Substitutions in a minibinder against a DinB-like protein

The target, a DinB-like domain-containing protein from Oscillospiraceae: MNKIAIELGKIIEIYKNDFSGLDEQITSLRISQDKWTLKEIVGHLIDSASNNHQRFIRFQLSEVLEFPDYKNSEWLRVQKHQNMKFSELLLLFYYYNKLIINILLNLDEKCLENRWNINWDEDSQYITFESLLNHYVNHMKSHLTHFRERLSELEYLHVDT

The starting design, a 63-residue minibinder: MTISEKLSEFRRAVKERLGIDLGDQGLPPDIRAALARYDPADLVRFIAENPEIRRELRLWASI

Structure prediction before any mutation:
């Protein structure tokens, strides 16, 4: 468990250190209708933290978790992260994950085998708390690449205009 | 069809057929590799018929 918490800590430090100085204007730019802005990528990570904070707590309170999924596009539409400052989004993402890291560092490892009933279809299926923790870290790593690629695209287009 | 066009079509199809909202996210590596070789519609049908793969994709979308 300490390994996952340490890895998560390294990732959120990268986000904060590398992106806190970005010009606000570039963080609001949309390359195309079907692409998220930099604010929306971080906003999605906040929504992920919000859902997983609850999942991680509830996994420790019951052997079987019942918890809904969420839909990214609906949450972005309702949250309207574009109306916030990027600095505020980045700090919220950072400190929400500091709270999550505290949960990970103090969890009872017997809970790692507890199951989430992800019966979102007719088929019954479980994932374990341990599996969810690994998915959470890997998802955040994937979005770091996503953010860097989007930033590079925006810097290229911004310089050429 | 470019990979970017395949990604857009794949995301649309999984949302419509499977109710999986990927948003602008990337794909799990195995699915991305499969998308390079197969039409999006064929891959979505394969995923729909394979519950384990479908559930992993849905988990990926709702992390």
């Amino acid at each position: 468990m300490n390994k996952i918490a340490i890895e998560l800590g390294k990732i959120i430090e990268i986000y904060k250190n590398d992106f806190s100085g970005l010009d606000e204007q570039i963080t609001s730019l949309r390359i195309s209708q079907d692409k998220w802005t930099l604010k929306e990528i971080v906003g999605h990570l906040i929504d992920s933290a919000s859902n997983n904070h609850q999942r991680f707590i509830r996994f420790q309170l019951s052997e079987v978790l019942e918890f809904p999924d969420y839909k990214n596009s609906e949450w972005l539409r309702v949250q309207k992260h574009q109306n916030m400052k990027f600095s505020e989004l980045l700090l919220l993402f950072y400190y929400y994950n500091k709270l999550i890291i505290n949960i990970l560092l103090n969890l009872d490892e017997k809970c790692l085998e507890n199951r989430w009933n992800i019966n979102w279809d007719e088929d019954s299926q479980y994932i374990t708390f341990e599996s969810l923790l690994n998915h959470y870290v890997n998802h955040m790593k994937s979005h770091l690449t996503h953010f860097r690629e989007r930033l590079s695209e925006l810097e290229y287009l911004h310089v050429d205009t | 069809m470019t990979i970017s066009e395949k990604l857009s079509e794949f995301r649309r199809a999984v949302k419509e057929r499977l109710g999986i909202d990927l948003g602008d996210q990337g794909l799990p590596p195995d699915i991305r590799a499969a998308l390079a070789r197969y039409d999006p519609a064929d891959l979505v049908r394969f995923i729909a018929e394979n519950p384990e793969i479908r559930r992993e994709l849905r988990l990926w979308a709702s992390i």

The site combined a histidine-rich helical surface of the target (His44, His135, His139, His143, His146) with neighbouring loops and strands, which supplied Trp36, Ile118, Trp120 and Ile127. The binder approached it mainly through the loop around its Asp24 and Gln25, and through its fourth helix and terminal Ile63. All structures and changes in binding described here came from computation, not experiment. Each variant was built on and compared with the parent sequence, meaning the best design up to that point.

1. The predicted affinity of Q25L/R55I/E56Y marked a decline from the parent sequence. Binder Gln25, in the loop, had hydrogen-bonded to target His44, His139 and His143, whereas leucine only packed. On helix 4, the other substitutions removed hydrogen bonds to target Gln125 and His135. Losing these polar interactions together probably accounted for the decline.

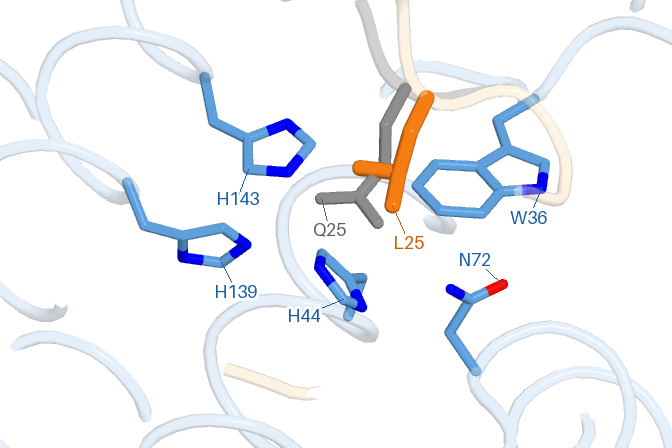
Q25L among target Trp36, His44, His139 and His143, with the old side chain gray, the new one orange and target residues blue. In every panel, a dashed line is a polar contact in that particular model; the discussion ignores those that don't recur across predictions.

2. When introduced into this binder, L22I/R55H had essentially no effect on predicted binding, and was not kept. Loop position 22 stayed at the fringe of the interface. Binder His55 gave up arginine's packing against target Ile118 but still hydrogen-bonded to Gln125, and added bonds to Asp121 and the Asp123 backbone, apparently an even exchange.

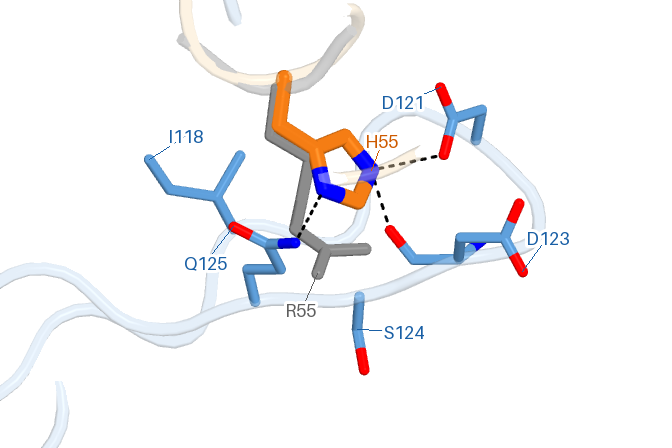
R55H beside target Ile118, Asp121, Asp123 and Gln125.

3. It seemed that D24I/E56V left predicted affinity far lower. Binder Asp24 had formed a salt bridge with target Arg150 and hydrogen bonds to His146 and the Trp36 backbone. Isoleucine, with no charge or polar group, lost all of these, and the adjacent Gln25 lost its bonds to target His139 and His143. Binder Val56 could not hydrogen-bond to target His135 either, so the cost may have been shared.

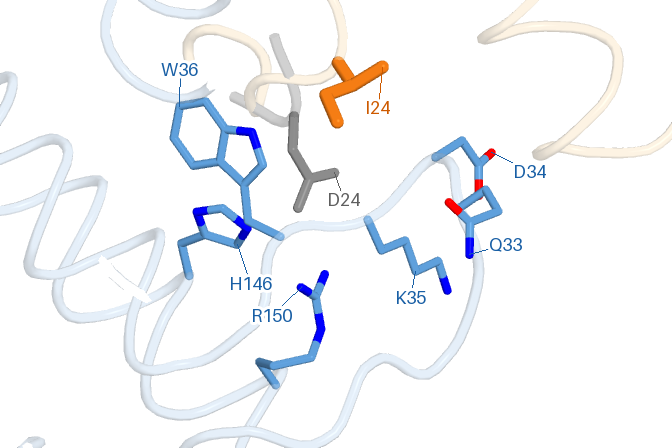
D24I near target Lys35, Trp36, His146 and Arg150.

4. For S4K/I63H, the prediction was a drop in affinity. Binder Lys4, on helix 1, made no lasting contact. His63 preserved the terminal residue's backbone bonds to target Ser48 and Tyr70 and its packing against His135, Tyr136 and His139. The contacts offered little explanation, although a polar ring may have been more costly to bury than isoleucine.

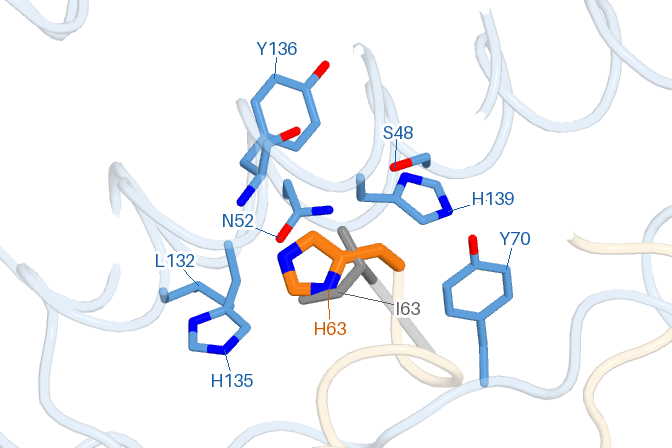
I63H among target Ser48, Tyr70, Leu132, His135 and His139.

5. Introducing G23S/D30P left modelled binding about the same, and the parent sequence stood. In the binder's loop, Ser23 packed against and hydrogen-bonded to target Trp36, which glycine had only grazed. Position 30, on helix 2, stayed clear of the target. An added hydrogen bond need not help, since both partners must first give up water.

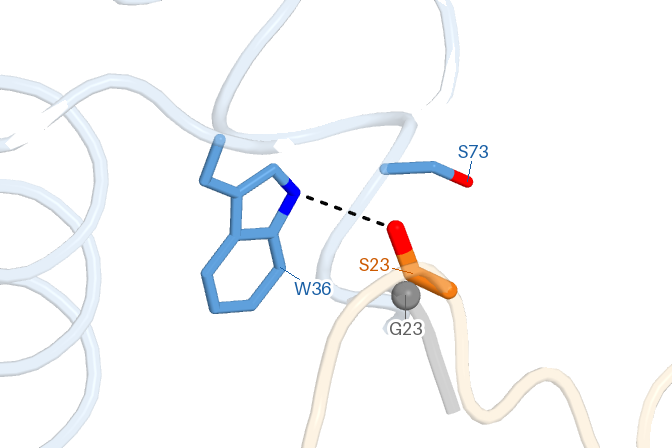
G23S next to target Trp36 and Ser73.

6. D21P/R55Q/L59I appeared to leave predicted affinity where it was, and was set aside. Proline removed binder Asp21's hydrogen bonds to target Asn72 and Ser73, and binder Gln25 lost its bonds to His139 and His143. On helix 4, however, Gln55 and Ile59 both reached target Trp120, and Ile59 kept leucine's contacts with Ile127 and His135. Gains may have offset losses.

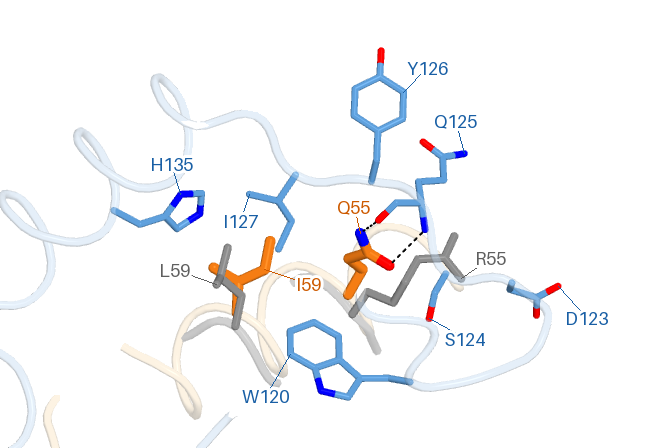
R55Q/L59I against target Trp120, Gln125, Ile127 and His135.

7. The computed affinity of R55K/I63L was an improvement, and this variant became the parent sequence. Binder Lys55 still packed against target Ile118 but bonded to the Tyr126 backbone instead of Gln125. Leu63 lost contact with target Tyr136 and added a backbone bond to Asn52, while binder Leu59 reached Trp120. Leucine's different branching may have seated the terminus better, but neither substitution was tested alone.

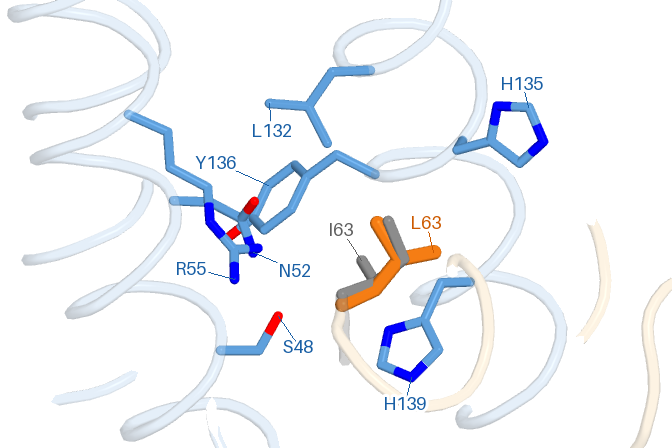
I63L among target Ser48, Asn52, His135, Tyr136 and His139.

8. Once in the binder, D24Q/L59V impaired predicted binding. Glutamine, polar but neutral, lost binder Asp24's salt bridges with target Lys35 and Arg150, along with its hydrogen bonds. The shorter Val59 still touched target Ile127 and His135 but no longer Trp120. Either loss could have contributed.

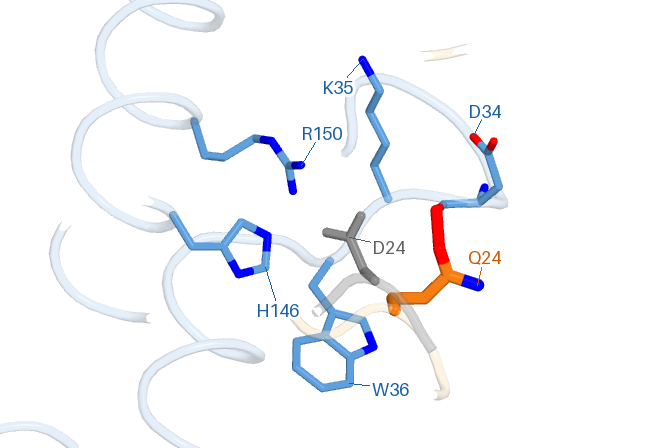
D24Q near target Asp34, Lys35, Trp36, His146 and Arg150.

9. With D21E/D24S/Q25K, modelled affinity seemed unchanged, and the substitutions were dropped. Binder position 21 remained peripheral. Ser24 gave up aspartate's salt bridges but bonded to the target's Asp34 backbone, and Lys25 hydrogen-bonded to target Asn72 and His139. Binder Arg11 also paired with target Asp34. This alternative polar network apparently compensated for the missing aspartate.

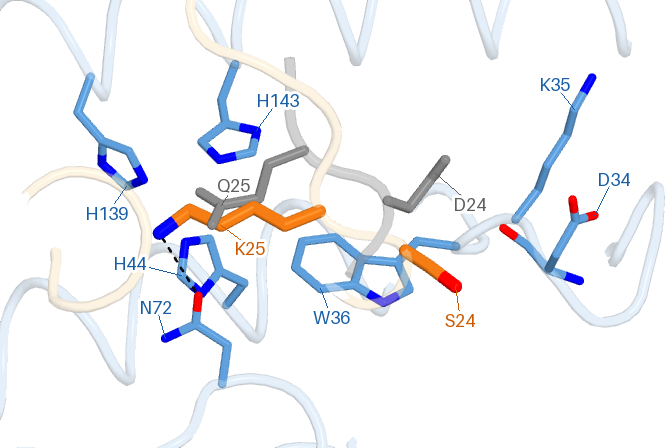
D24S/Q25K with target Asp34, Trp36, Asn72 and His139.

10. The prediction for Q25T/L63K was a steep decline from the parent sequence. Binder Thr25, shorter than glutamine, made no hydrogen bonds to the target histidines. Lys63 bonded to target His135 but lost the backbone bonds to Ser48 and Asn52. It also brought a charge where hydrocarbon had packed, so both ends of the interface probably suffered.

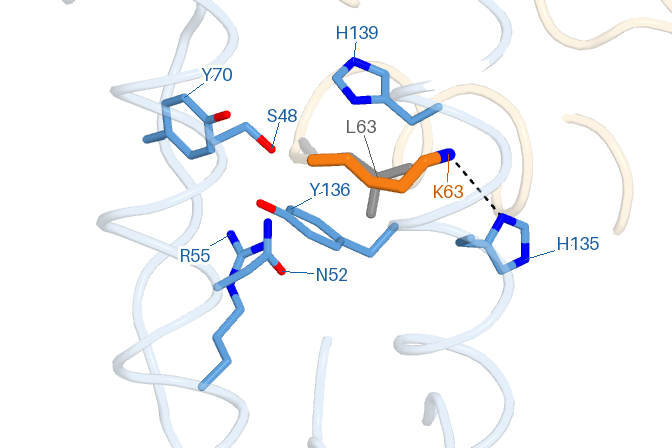
L63K among target Ser48, Asn52, Tyr70, His135 and His139.

11. Putting S8A/R58E into the binder weakened its computed binding. Binder Ser8 had only brushed target Lys35, and alanine made no stable contact. On helix 4, Glu58 hydrogen-bonded to target Trp120 but lost arginine's salt bridge with Asp69, while binder Arg54 lost its own with Asp121. An acid was probably a poor match for this acidic patch.

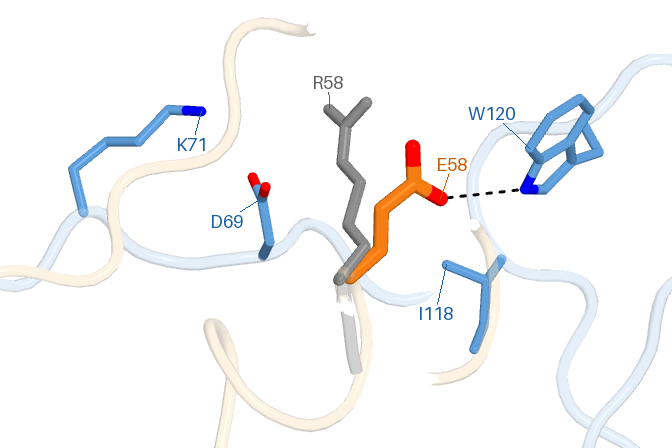
R58E beside target Asp69, Lys71 and Trp120.

12. K6R/K55R/L63I appeared to leave predicted affinity lower. Binder position 6 stayed away from the target, and the other substitutions reversed variant 7. Arg55 returned to target Gln125, and Ile63 lost the backbone bond to Asn52. This supported the value of Lys55 and Leu63 as a pair, without separating them.

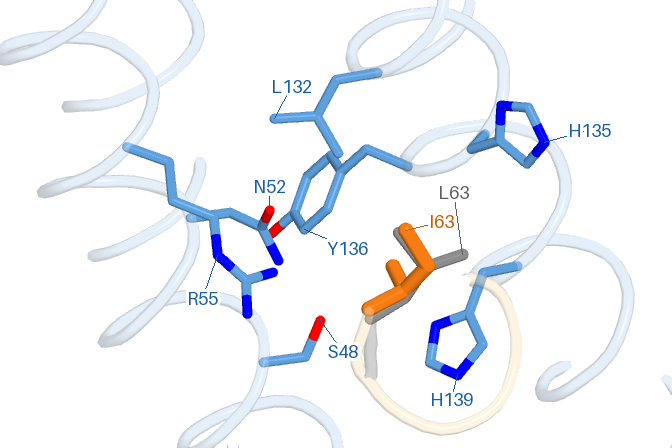
L63I among target Ser48, Asn52, His135 and Tyr136.

13. For L22D/A61F/L63R, predicted affinity fell far below that of the parent sequence. The complex could not be modelled reliably, so the new contacts were unknown. Binder Leu22 and Ala61 had only skirted the target, whereas Leu63 had packed against target His135 and His139. A long, charged arginine may not have fitted there, though the other substitutions could also have disturbed the binder.

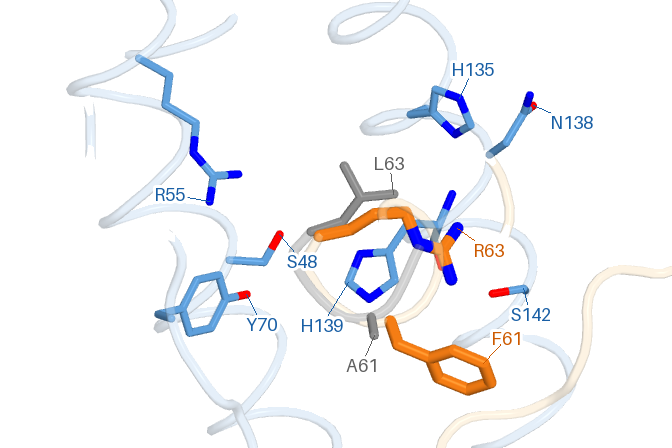
A61F/L63R near target Ser48, Tyr70, His135 and His139.

14. When introduced together, P29A/K55L/S62Q improved predicted binding, giving a new parent sequence. Binder Ala29, like the proline, stayed off the target. Leu55 traded lysine's hydrogen bond for packing against target Ile118, Trp120 and Ile127, a hydrophobic cluster suited to it. Gln62 reached further than serine, touching target Asp69 and Trp120 and bonding to the Tyr70 backbone. Either could have helped, outweighing the loss of binder Glu56's bond to target His135 and Gln25's to His143.

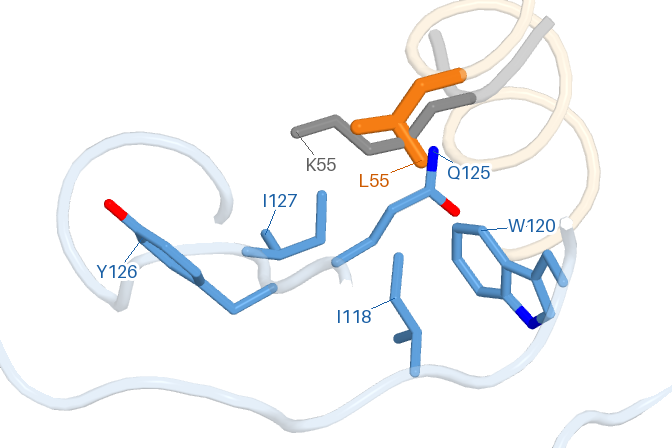
K55L against target Ile118, Trp120 and Ile127.

15. It seemed that D24L/L59Y/L63F left computed affinity much lower. Binder Leu24 lost aspartate's links to target His146 and Arg150. Tyr59 made new contacts with the target's strands, including Trp116 and Ile118, but neither it nor binder Leu55 now packed against Trp120. Phe63 lost the backbone bond to target Asn52. The rings may have disrupted a close fit, compounding the loss of the acid.

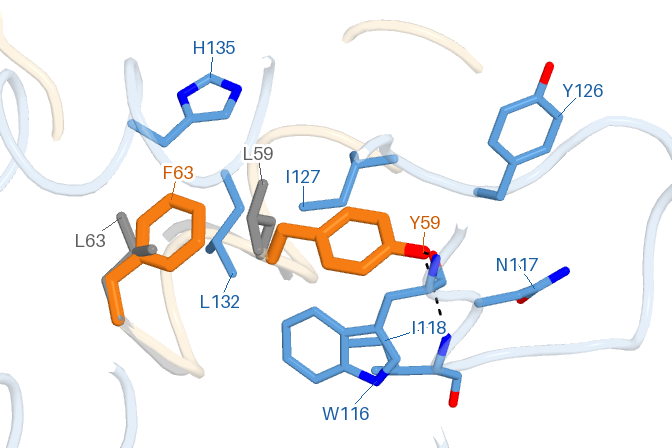
L59Y/L63F among target Trp116, Ile118, Ile127, Leu132 and His135.

16. The modelled affinity of R54K/W60D/Q62W showed a large decline. Binder Lys54 preserved the salt bridge with target Asp121. Trp60 had lain across target Asn138, His139 and Ser142, whereas aspartate scarcely reached His139. Binder Trp62 packed widely, including against target Arg55 and Trp116, but lost glutamine's bond to Tyr70. Removing the broad ring at position 60 was a plausible cause, though not isolated.

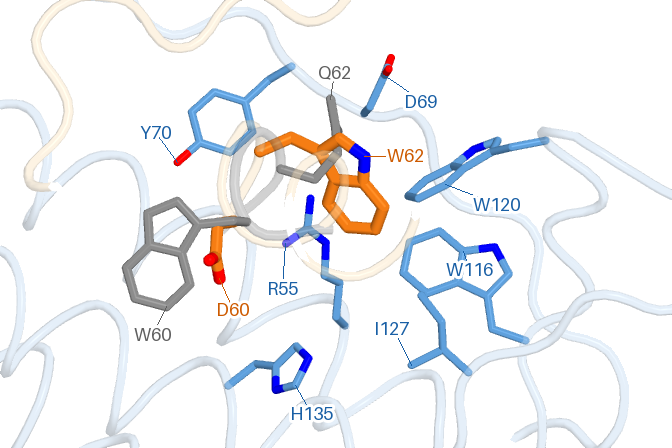
W60D/Q62W with target Arg55, Asp69, Tyr70, Trp116 and Trp120.

17. Adding L7R/G26A/D30P strengthened predicted binding, and all three substitutions entered the parent sequence. Binder Arg7 formed a salt bridge from helix 1 to target Glu149, where leucine had made no regular contact. In the loop, Ala26's methyl group settled against target Ser142, His143 and His146, which glycine had only skimmed. Binder Pro30 remained out of contact, as in variant 5, making the other two the likelier contributors.

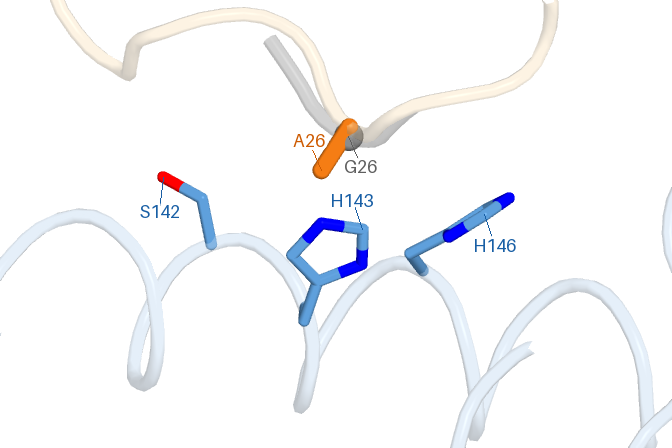
G26A against target Ser142, His143 and His146.

18. R58M/L59D/Q62Y appeared to reduce predicted affinity sharply, and yielded no trustworthy model of the complex. Methionine could not reproduce binder Arg58's salt bridge with target Asp121. Aspartate put a charge where Leu59 had packed against target Trp120, Ile127 and His135, and tyrosine replaced Gln62 with a bulky ring. These explanations rested on the old contacts alone.

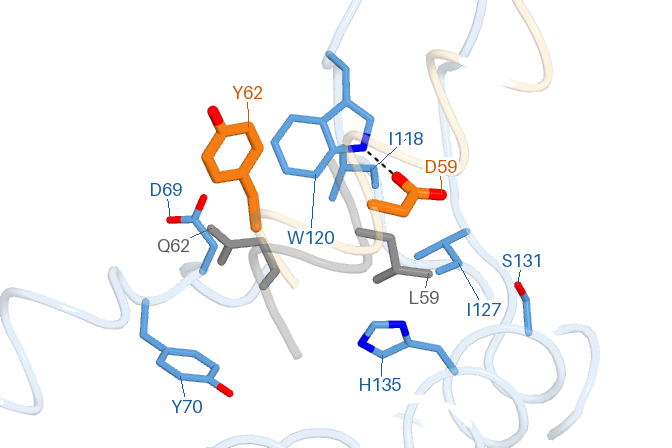
L59D/Q62Y near target Asp69, Tyr70, Trp120, Ile127 and His135.

19. For A26G/P28Y/L55A, the prediction was a large fall from the parent sequence. Binder Gly26 lost alanine's packing, and Tyr28, also in the loop, found no steady partner. Ala55 was too short to do more than graze the target's Ile118 and Trp120. Binder Arg7 also lost its salt bridge with target Glu149. The result was consistent with packing at positions 26 and 55 being useful.

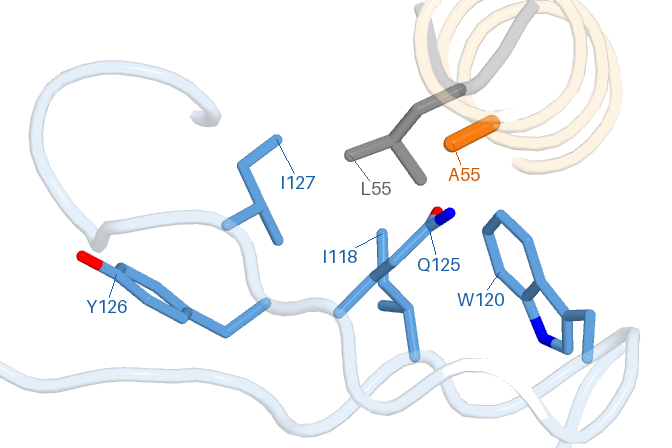
L55A beside target Ile118, Trp120 and Ile127.

The best design overall was variant 17, which carried L7R/G26A/P29A/D30P/R55L/S62Q/I63L relative to the start. Its interface was modelled with confidence, and it was predicted to bind far better than the starting design.

Its sequence: MTISEKRSEFRRAVKERLGIDLGDQALPAPIRAALARYDPADLVRFIAENPEIRLELRLWAQL

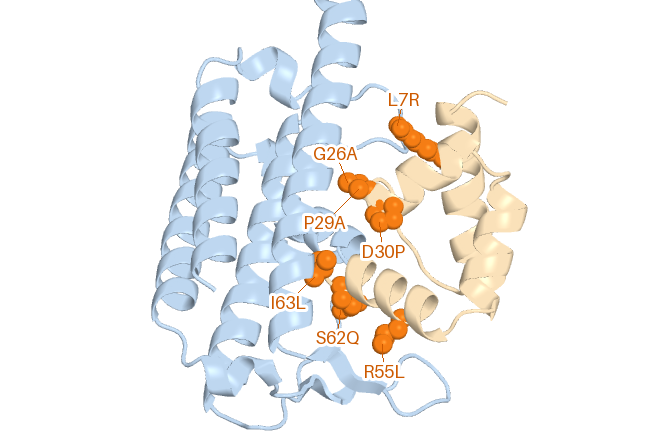
The final complex, with the target pale blue, the binder pale orange and side chains that differ from the start as orange spheres.

Because substitutions always came in groups, the preferences at single positions were inferences. In the binder's loop, the predictions favored Asp24 facing target His146 and Arg150, a long polar residue such as Gln25 reaching His139, and a small Ala26 against Ser142, His143 and His146. Ser24 with Lys25 was a tolerated alternative. On helix 1, they favored Arg7 opposite target Glu149.

Along helix 4, the predictions favored basic residues at binder positions 54 and 58 near target Asp121, and leucines at 55 and 59 against the cluster around Trp120 and Ile127, with Ile59 tolerated. They also favored Trp60 across target Asn138, His139 and Ser142, Gln62 reaching the Tyr70 backbone, and a terminal Leu63 against His135 and His139. They argued against hydrophobic residues at binder positions 24 and 25, acids at 58 to 60, alanine at 55, aromatic rings at 59, 62 and 63, and a positively charged side chain at 63.